Mutating a nanobody against a thioredoxin-like protein

The surface we were looking at was a patch of loops and neighboring helices on a thioredoxin-like protein from Leucosporidium creatinivorum. It offered a proline and a tryptophan side by side, a polar stretch running into a helix, and scattered lysines. Our binder was a nanobody of 115 residues.

The target sequence: MPVTIIKTENQYKDVIASKGRAVIQYTAPWDEPSKAIKPKFDEFAQKYGAEDAKFYRADISDQQDVAMTSGVKNPIFRFYQDGKQVEEHHFDRYEALERALGKFFGKH

The starting nanobody: EVQLVESGGGLVQTGDSLRLSCAASGSISSVKMYAWFRQAPGKQRELVARVFNKGGTFYADFAKVRFTISRDTAKQTVYLQMSSLRPEDTAVYYCAVAEGEDAYWGQGTQVTVSS

Computed backbone of the complex, before any changes:
Amino acid sequence: MPVTIIKTENQYKDVIASKGRAVIQYTAPWDEPSKAIKPKFDEFAQKYGAEDAKFYRADISDQQDVAMTSGVKNPIFRFYQDGKQVEEHHFDRYEALERALGKFFGKH
Amino acid sequence: EVQLVESGGGLVQTGDSLRLSCAASGSISSVKMYAWFRQAPGKQRELVARVFNKGGTFYADFAKVRFTISRDTAKQTVYLQMSSLRPEDTAVYYCAVAEGEDAYWGQGTQVTVSS
């Protein structure tokens, strides 16, 4: 399924409180690693995305309310299960990201 | 596009204060956030502080006590007030903006802090 772009604080709050599994890629325009990994994250969203396994992106330079409420200072990945943040990781290589996504979303 | 010009750098002594300025011009209507970065010789460029148009701020851990980012919206100018400067603050300081998925950078202003 395609990656959903988080544009509002209400949308952000709904995402992090939702049932199922979610991953949010927090990006910034000045951060080359997050920009370089973006196409692979989109590819993984097509591979693993489902109604209970959703992929999101939030640009921490875009909306003040999303940036302030999330508290994200630098690009990072956050993993949520049933309304709770369960993991937070920095990935600069897509192989590590793919393994993490496979582990988090790959169970039946 | 957006053009950014930094000023206010220079050679100062440990314990001094400096105020850096960043004048923004051009197509700034879509810019929602300004940032200061710095790059010391042989090191990667690192975030110092961010400020949104609505006033929200973020600081790197090393900056949050000694540095203050601010805006003058009438002058389209962003400031970095630096206090209690130390030799490790020696770097080129860059102003940056985010517009869409792109970052735009000024040419930088040198800050050198002697012991």
């Amino acid at each position: 399924m395609p990656v959903t772009i988080i544009k509002t604080e209400n949308q952000y709050k709904d995402v992090i409180a939702s049932k199922g599994r979610a991953v949010i890629q927090y990006t910034a325009p000045w951060d080359e690693p997050s920009k370089a990994i973006k196409p692979k994250f989109d590819e993984f969203a097509q591979k693993y995305g489902a109604e209970d396994a959703k992929f999101y992106r939030a640009d921490i330079s875009d909306q003040q309310d999303v940036a302030m409420t999330s508290g994200v200072k630098n690009p990072i990945f956050r993993f949520y299960q049933d309304g709770k943040q369960v993991e937070e990781h920095h990935f600069d290589r897509y192989e590590a990201l793919e393994r993490a996504l496979g582990k988090f979303f790959g169970k039946h | 596009e957006v053009q950014l010009v930094e000023s206010g750098g220079g050679l100062v002594q440990t314990g001094d204060s400096l105020r850096l300025s960043c004048a923004a011009s051009g197509s700034i209507s879509s810019v929602k956030m300004y940032a200061w970065f710095r790059q010391a010789p042989g090191k990667q460029r690192e975030l110092v502080a961010r400020v949104f148009n609505k006033g929200g701020t973020f600081y790197a851990d090393f900056a949050k006590v000694r540095f203050t980012i601010s805006r003058d919206t009438a002058k389209q100018t962003v400031y970095l007030q630096m206090s209690s400067l130390r030799p490790e603050d020696t770097a080129v300081y860059y102003c940056a903006v985010a517009e869409g998925e792109d970052a735009y950078w000024g040419q930088g202003t040198q800050v050198t802090v002697s012991s």

Numbering ran sequentially along each chain, with no antibody scheme. Every structure and every effect on binding was computed, a judgment on a predicted interface rather than a measurement. Each candidate was made from the best design so far, the parent sequence, and compared with it.

We began with F52L in CDR2, where the binder's Phe52 lay against the target's Ser61, Gln64 and Ala67. Following F52L, the complex showed severely impaired predicted binding. No reliable binding arrangement emerged, which suggested that leucine could not stand in for the broad, flat ring on this patch.

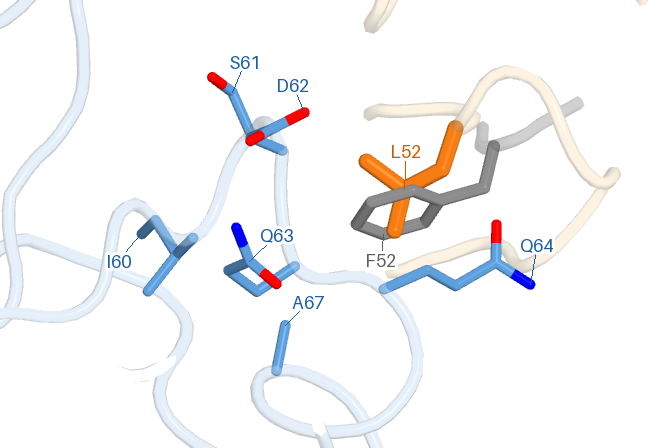
F52L near the target's Ser61, Gln64 and Ala67, with the old side chain gray, the new one orange and target residues blue. In every panel, a dashed line is a polar contact in that particular model; some don't hold up in repeat predictions, and the text doesn't count them.

Next came G56N, at a CDR2 glycine whose backbone hydrogen-bonded to the target's Gln64. Relative to the parent sequence, G56N seemed to disfavor complex formation in the model. The asparagine kept that bond and added its own hydrogen bond and packing with Gln64, while the binder's Arg50 lost touch with the target's Trp30 and Ile60. Perhaps the loop needed a backbone shape that came easily only to glycine.

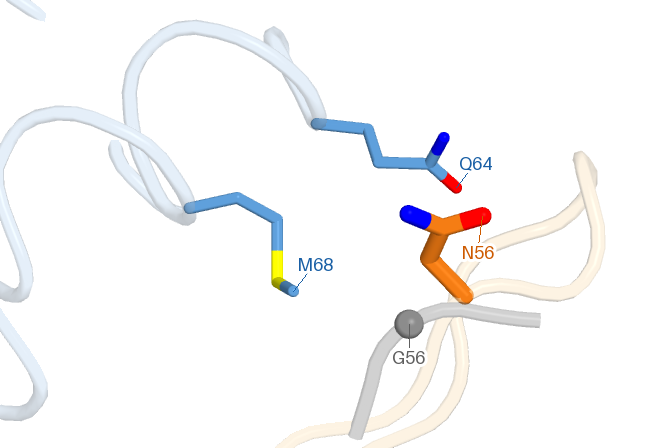
G56N beside the target's Gln64 and Met68.

Y59F removed the hydroxyl from a CDR2 tyrosine that only grazed the target's Lys73. Placed in the parent sequence, it left predicted binding about where it was. The phenylalanine was just as peripheral, so the hydroxyl had probably contributed little.

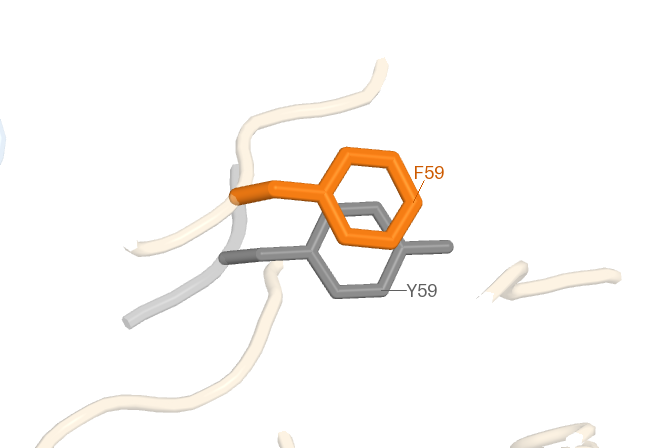
Y59F, with no target residue close enough to be drawn.

F58R replaced a CDR2 ring resting on the target's Ala67, Met68 and Lys73. The takeaway here was that predicted binding deteriorated sharply. The model could not place the nanobody with any confidence. A long, positive side chain may have been unwelcome between nonpolar groups and the positive Lys73.

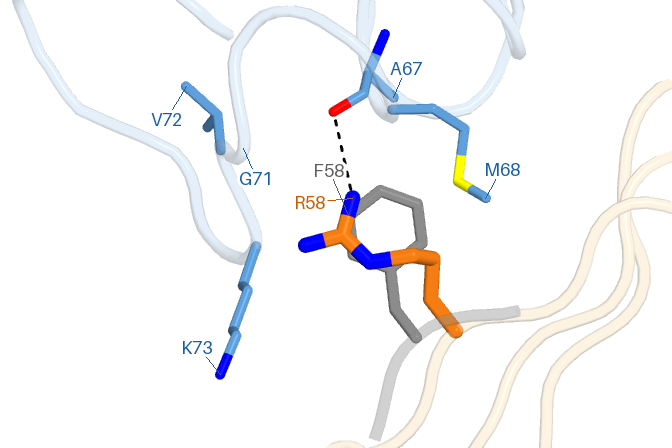
F58R with the target's Ala67, Met68 and Lys73.

K54R changed a CDR2 lysine that just brushed the target's Gln64. After this mutation, the complex showed essentially unchanged predicted binding. The arginine reached the target's Asp65 and formed a salt bridge, but an exposed ion pair competes with water, which may be why it bought nothing.

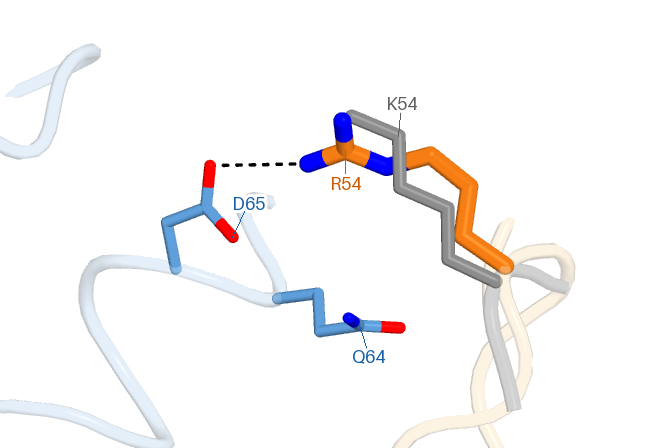
K54R near the target's Gln64 and Asp65.

We then turned to R50H. The binder's Arg50, in CDR2, leaned on the target's Trp30 and hydrogen-bonded to the backbone of Ile60 and Val72. Compared with the parent sequence, R50H seemed to leave modelled complex formation unaffected. Histidine gave up those contacts and only skimmed the target's Lys73. New ones may have compensated: the binder's Lys32, Phe52 and Glu101 met the target's Asp62, Ile60 and Lys35, respectively.

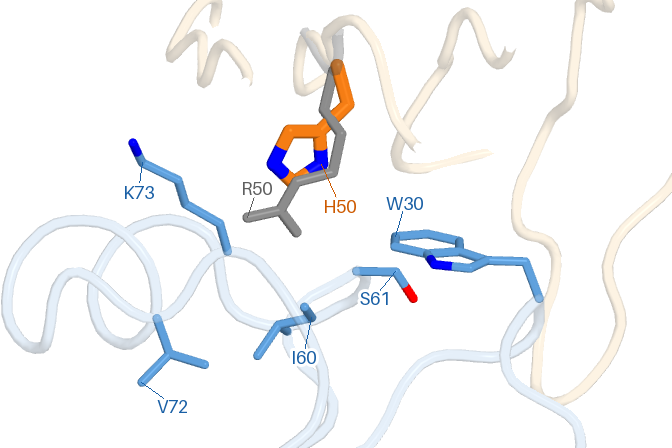
R50H among the target's Trp30, Ile60, Val72 and Lys73.

R50I exchanged the same arginine, with its Trp30 packing and hydrogen bonds, for a branched hydrocarbon. In the parent sequence, it too left computed binding roughly where it was. Isoleucine still touched the target's Trp30 but could not make the hydrogen bonds, so these appeared dispensable.

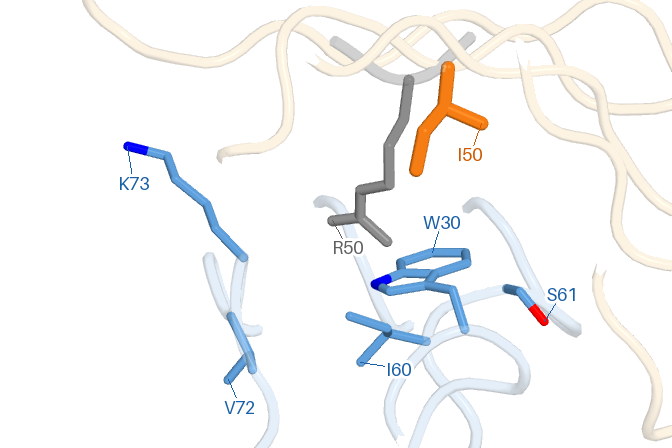
R50I with the target's Trp30, Ile60 and Val72.

A103V enlarged a CDR3 alanine that sat against the target's Pro29 and Trp30. The verdict was that predicted binding held steady. Valine touched both residues, while the binder's Ala98 came off Pro29, so the extra bulk may simply have redistributed the packing.

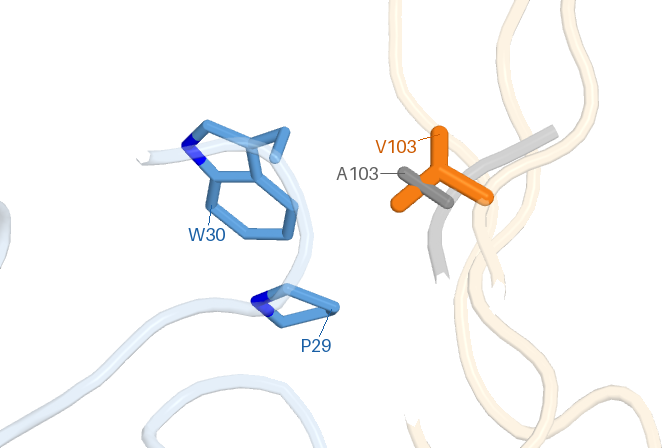
A103V against the target's Pro29 and Trp30.

G56S took us back to the glycine whose backbone bonded to the target's Gln64. Following G56S, the complex showed impaired binding in the prediction. Serine kept that bond, added another to Gln64, and nestled against Gln64 and Met68. The binder's Arg50 again lost contacts, but replacing Arg50 had been harmless, so a backbone preference for glycine seemed the likelier reason.

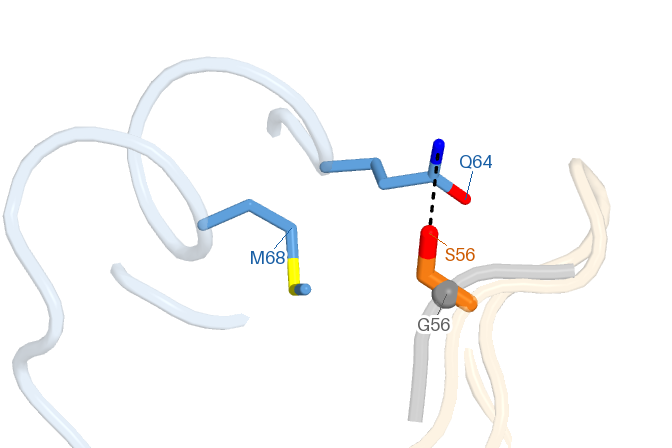
G56S beside the target's Gln64 and Met68.

E101W replaced a CDR3 glutamate that formed a salt bridge with the target's Lys38. Against the parent sequence, E101W appeared to disfavor computed complex formation. Tryptophan lay along Lys38, and the binder's Ala98 gained contact with the target's Trp30. Apparently, packing did not make up for losing a negative charge beside a lysine.

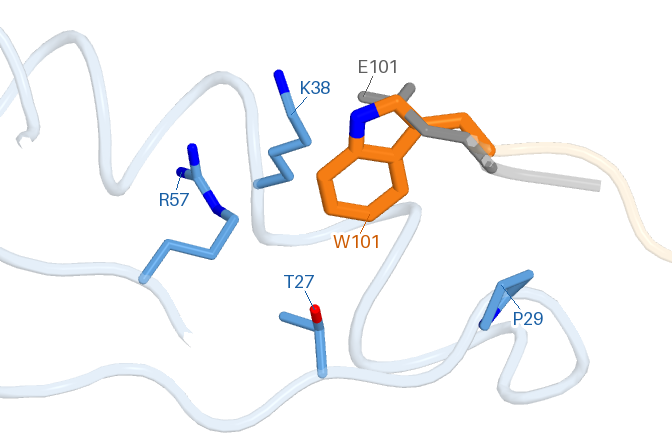
E101W near the target's Pro29, Lys38 and Arg57.

Y59H revisited the tyrosine at the fringe of the target's Lys73. Introduced into the parent sequence, it left predicted binding much as before. Histidine made no lasting contact with the target. The binder's Arg50 lost its hold on the target's Trp30 and Ile60, and the binder's Lys64 no longer sat near the like charge of Lys73, with no evident net effect.

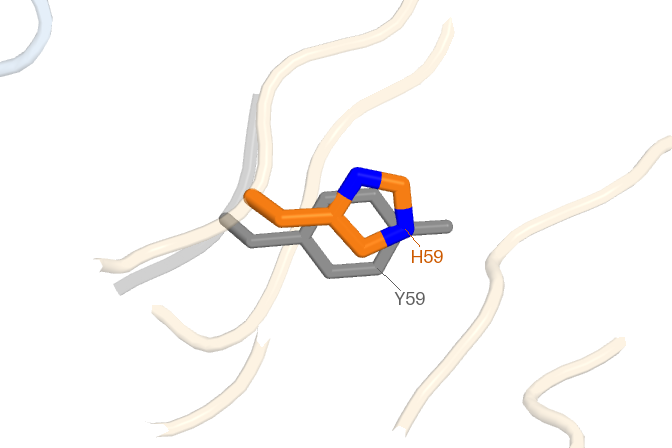
Y59H, with no target residue near enough to appear.

K54Y put an aromatic ring in place of the lysine that brushed the target's Gln64. The bottom line was that predicted binding fell steeply. No dependable model of the complex came back, so there were no contacts to explain it. Since arginine had been tolerated, this spot near the target's Asp65 may have preferred a flexible, positive side chain.

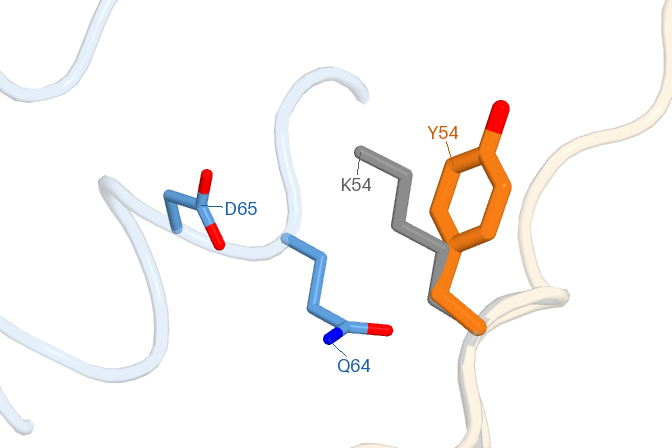
K54Y near the target's Gln64 and Asp65.

F52R swapped the ring covering the target's Ser61, Gln64 and Ala67 for a charged chain. With F52R, the complex showed greatly impaired predicted binding. As with leucine, the model found no convincing placement. Arginine presumably lost the ring's fit and brought a charge that was costly to bury.

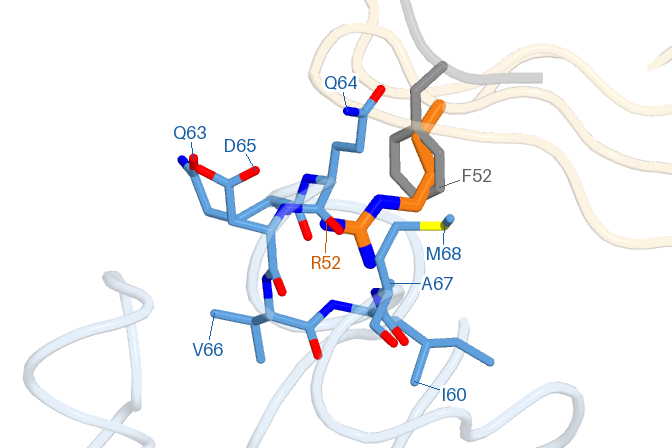
F52R laid onto the earlier design's pose, near the target's Ile60, Gln64 and Ala67.

M33E took us to CDR1, where the binder's Met33 rested on the target's Trp30 and Ser61. Relative to the parent sequence, M33E seemed to favor complex formation in the model. Glutamate hydrogen-bonded to both residues and still packed against Ser61. Next door, the binder's Lys32 gained a salt bridge with the target's Asp59 and contacts with Ser61 and Asp62, although Arg50 lost its bond to the target's Val72. Tryptophan's ring NH and serine's hydroxyl are natural partners for a carboxylate, which probably explained the gain. This candidate became the parent sequence.

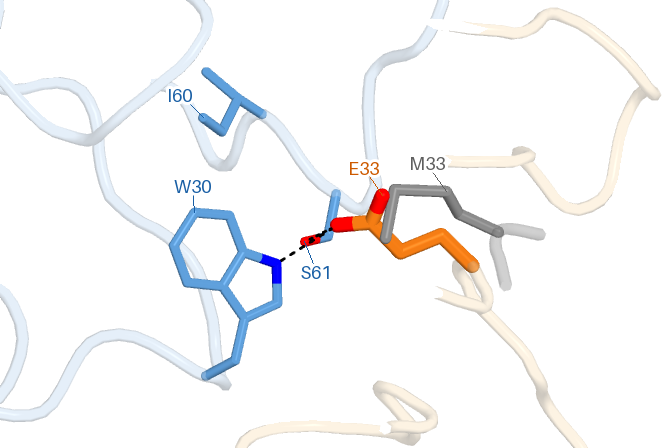
M33E with the target's Trp30, Ile60 and Ser61.

K54R was then tried on this new background, where the lysine still hardly reached the target's Gln64. Placed there, it left predicted binding about where it was. The salt bridge to the target's Asp65 appeared again, probably still too exposed to matter, and the lysine stayed.

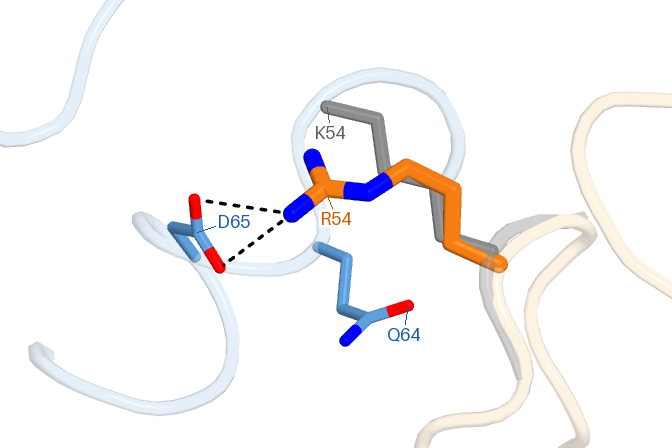
K54R in the M33E background, near the target's Gln64 and Asp65.

F52V shrank the ring lying over the target's Ser61, Gln64 and Ala67. The takeaway was that predicted binding deteriorated. Valine reached only Gln64. The binder's Lys54 picked up contacts with that glutamine, but Gly56 lost its backbone bond to it, and the binder's Asp102 lost a salt bridge to the target's Lys35. Valine was likely too small to cover the patch. The drop was milder than with leucine, though the parent sequences differed.

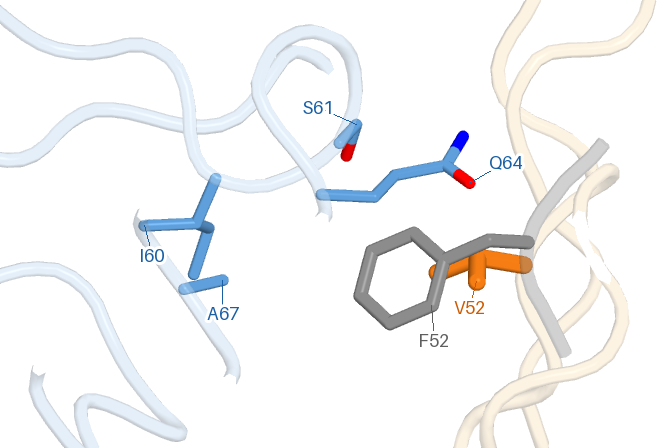
F52V with the target's Ser61, Gln64 and Ala67.

A98Q lengthened a CDR3 alanine that touched the target's Pro29. Following A98Q, the complex showed weaker predicted binding. Glutamine kept Pro29 and reached the target's Ser61, with packing and a hydrogen bond. The binder's Lys32, however, lost its packing on Ser61 and Asp62 and switched its salt bridge from the target's Asp59 to Asp62. The glutamine may have crowded a site that was already well served.

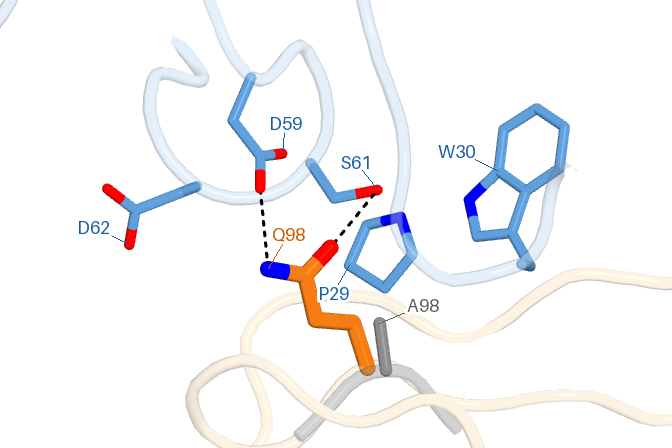
A98Q among the target's Pro29, Asp59, Ser61 and Asp62.

F58G removed the side chain of the binder's Phe58, which in this parent sequence lay along the target's Gly71, Val72 and Lys73. Relative to that parent, F58G seemed to favor modelled complex formation. Glycine made no persistent contact, and the binder's Arg50 stopped packing on the target's Ile60, so the contacts did not explain the gain. Perhaps less bulk let the surfaces settle together, which would also fit the poor result with arginine. The mutation was kept.

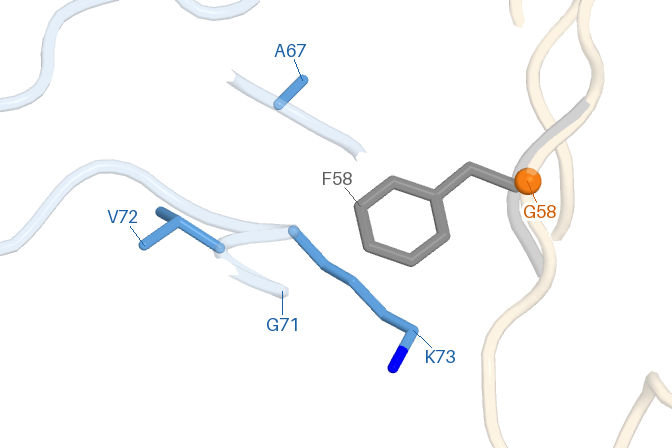
F58G near the target's Gly71, Val72 and Lys73.

The best design therefore carried M33E and F58G. Its predicted binding was far better than that of the starting nanobody, although the modelled interface was only moderately confident.

The final sequence: EVQLVESGGGLVQTGDSLRLSCAASGSISSVKEYAWFRQAPGKQRELVARVFNKGGTGYADFAKVRFTISRDTAKQTVYLQMSSLRPEDTAVYYCAVAEGEDAYWGQGTQVTVSS

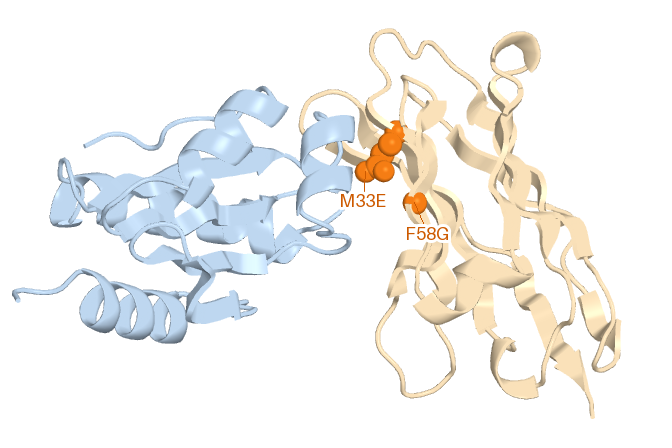
The whole final complex, with the target pale blue, the binder pale orange and the side chains that differ from the start as orange spheres.

So what did this target want from a binder? The predictions favored a hydrogen-bond acceptor, glutamate, at binder position 33, facing the target's Trp30 and Ser61, with Lys32 alongside to pair with the target's Asp59. They favored phenylalanine at 52 over the target's Ser61, Gln64 and Ala67, and glycine at both 56 and 58. In the final model, the binder's Phe37, Ala103 and Trp105 surrounded the target's Trp30, and Ala98 touched Pro29. The binder's Glu101 and Asp102 met the target's Lys35, and its Asp61 paired with Lys73. Several of these residues were never mutated, so their importance was inferred from contacts alone.

Binder positions 50, 59 and 103 tolerated the changes tried, and 54 accepted either lysine or arginine. The predictions argued against leucine, valine or arginine at 52, tyrosine at 54, a side chain at 56, arginine at 58, glutamine at 98, and trading the charge at 101 for tryptophan. Above all, they favored side chains that suited their surroundings, since extra contacts alone often failed to improve predicted binding.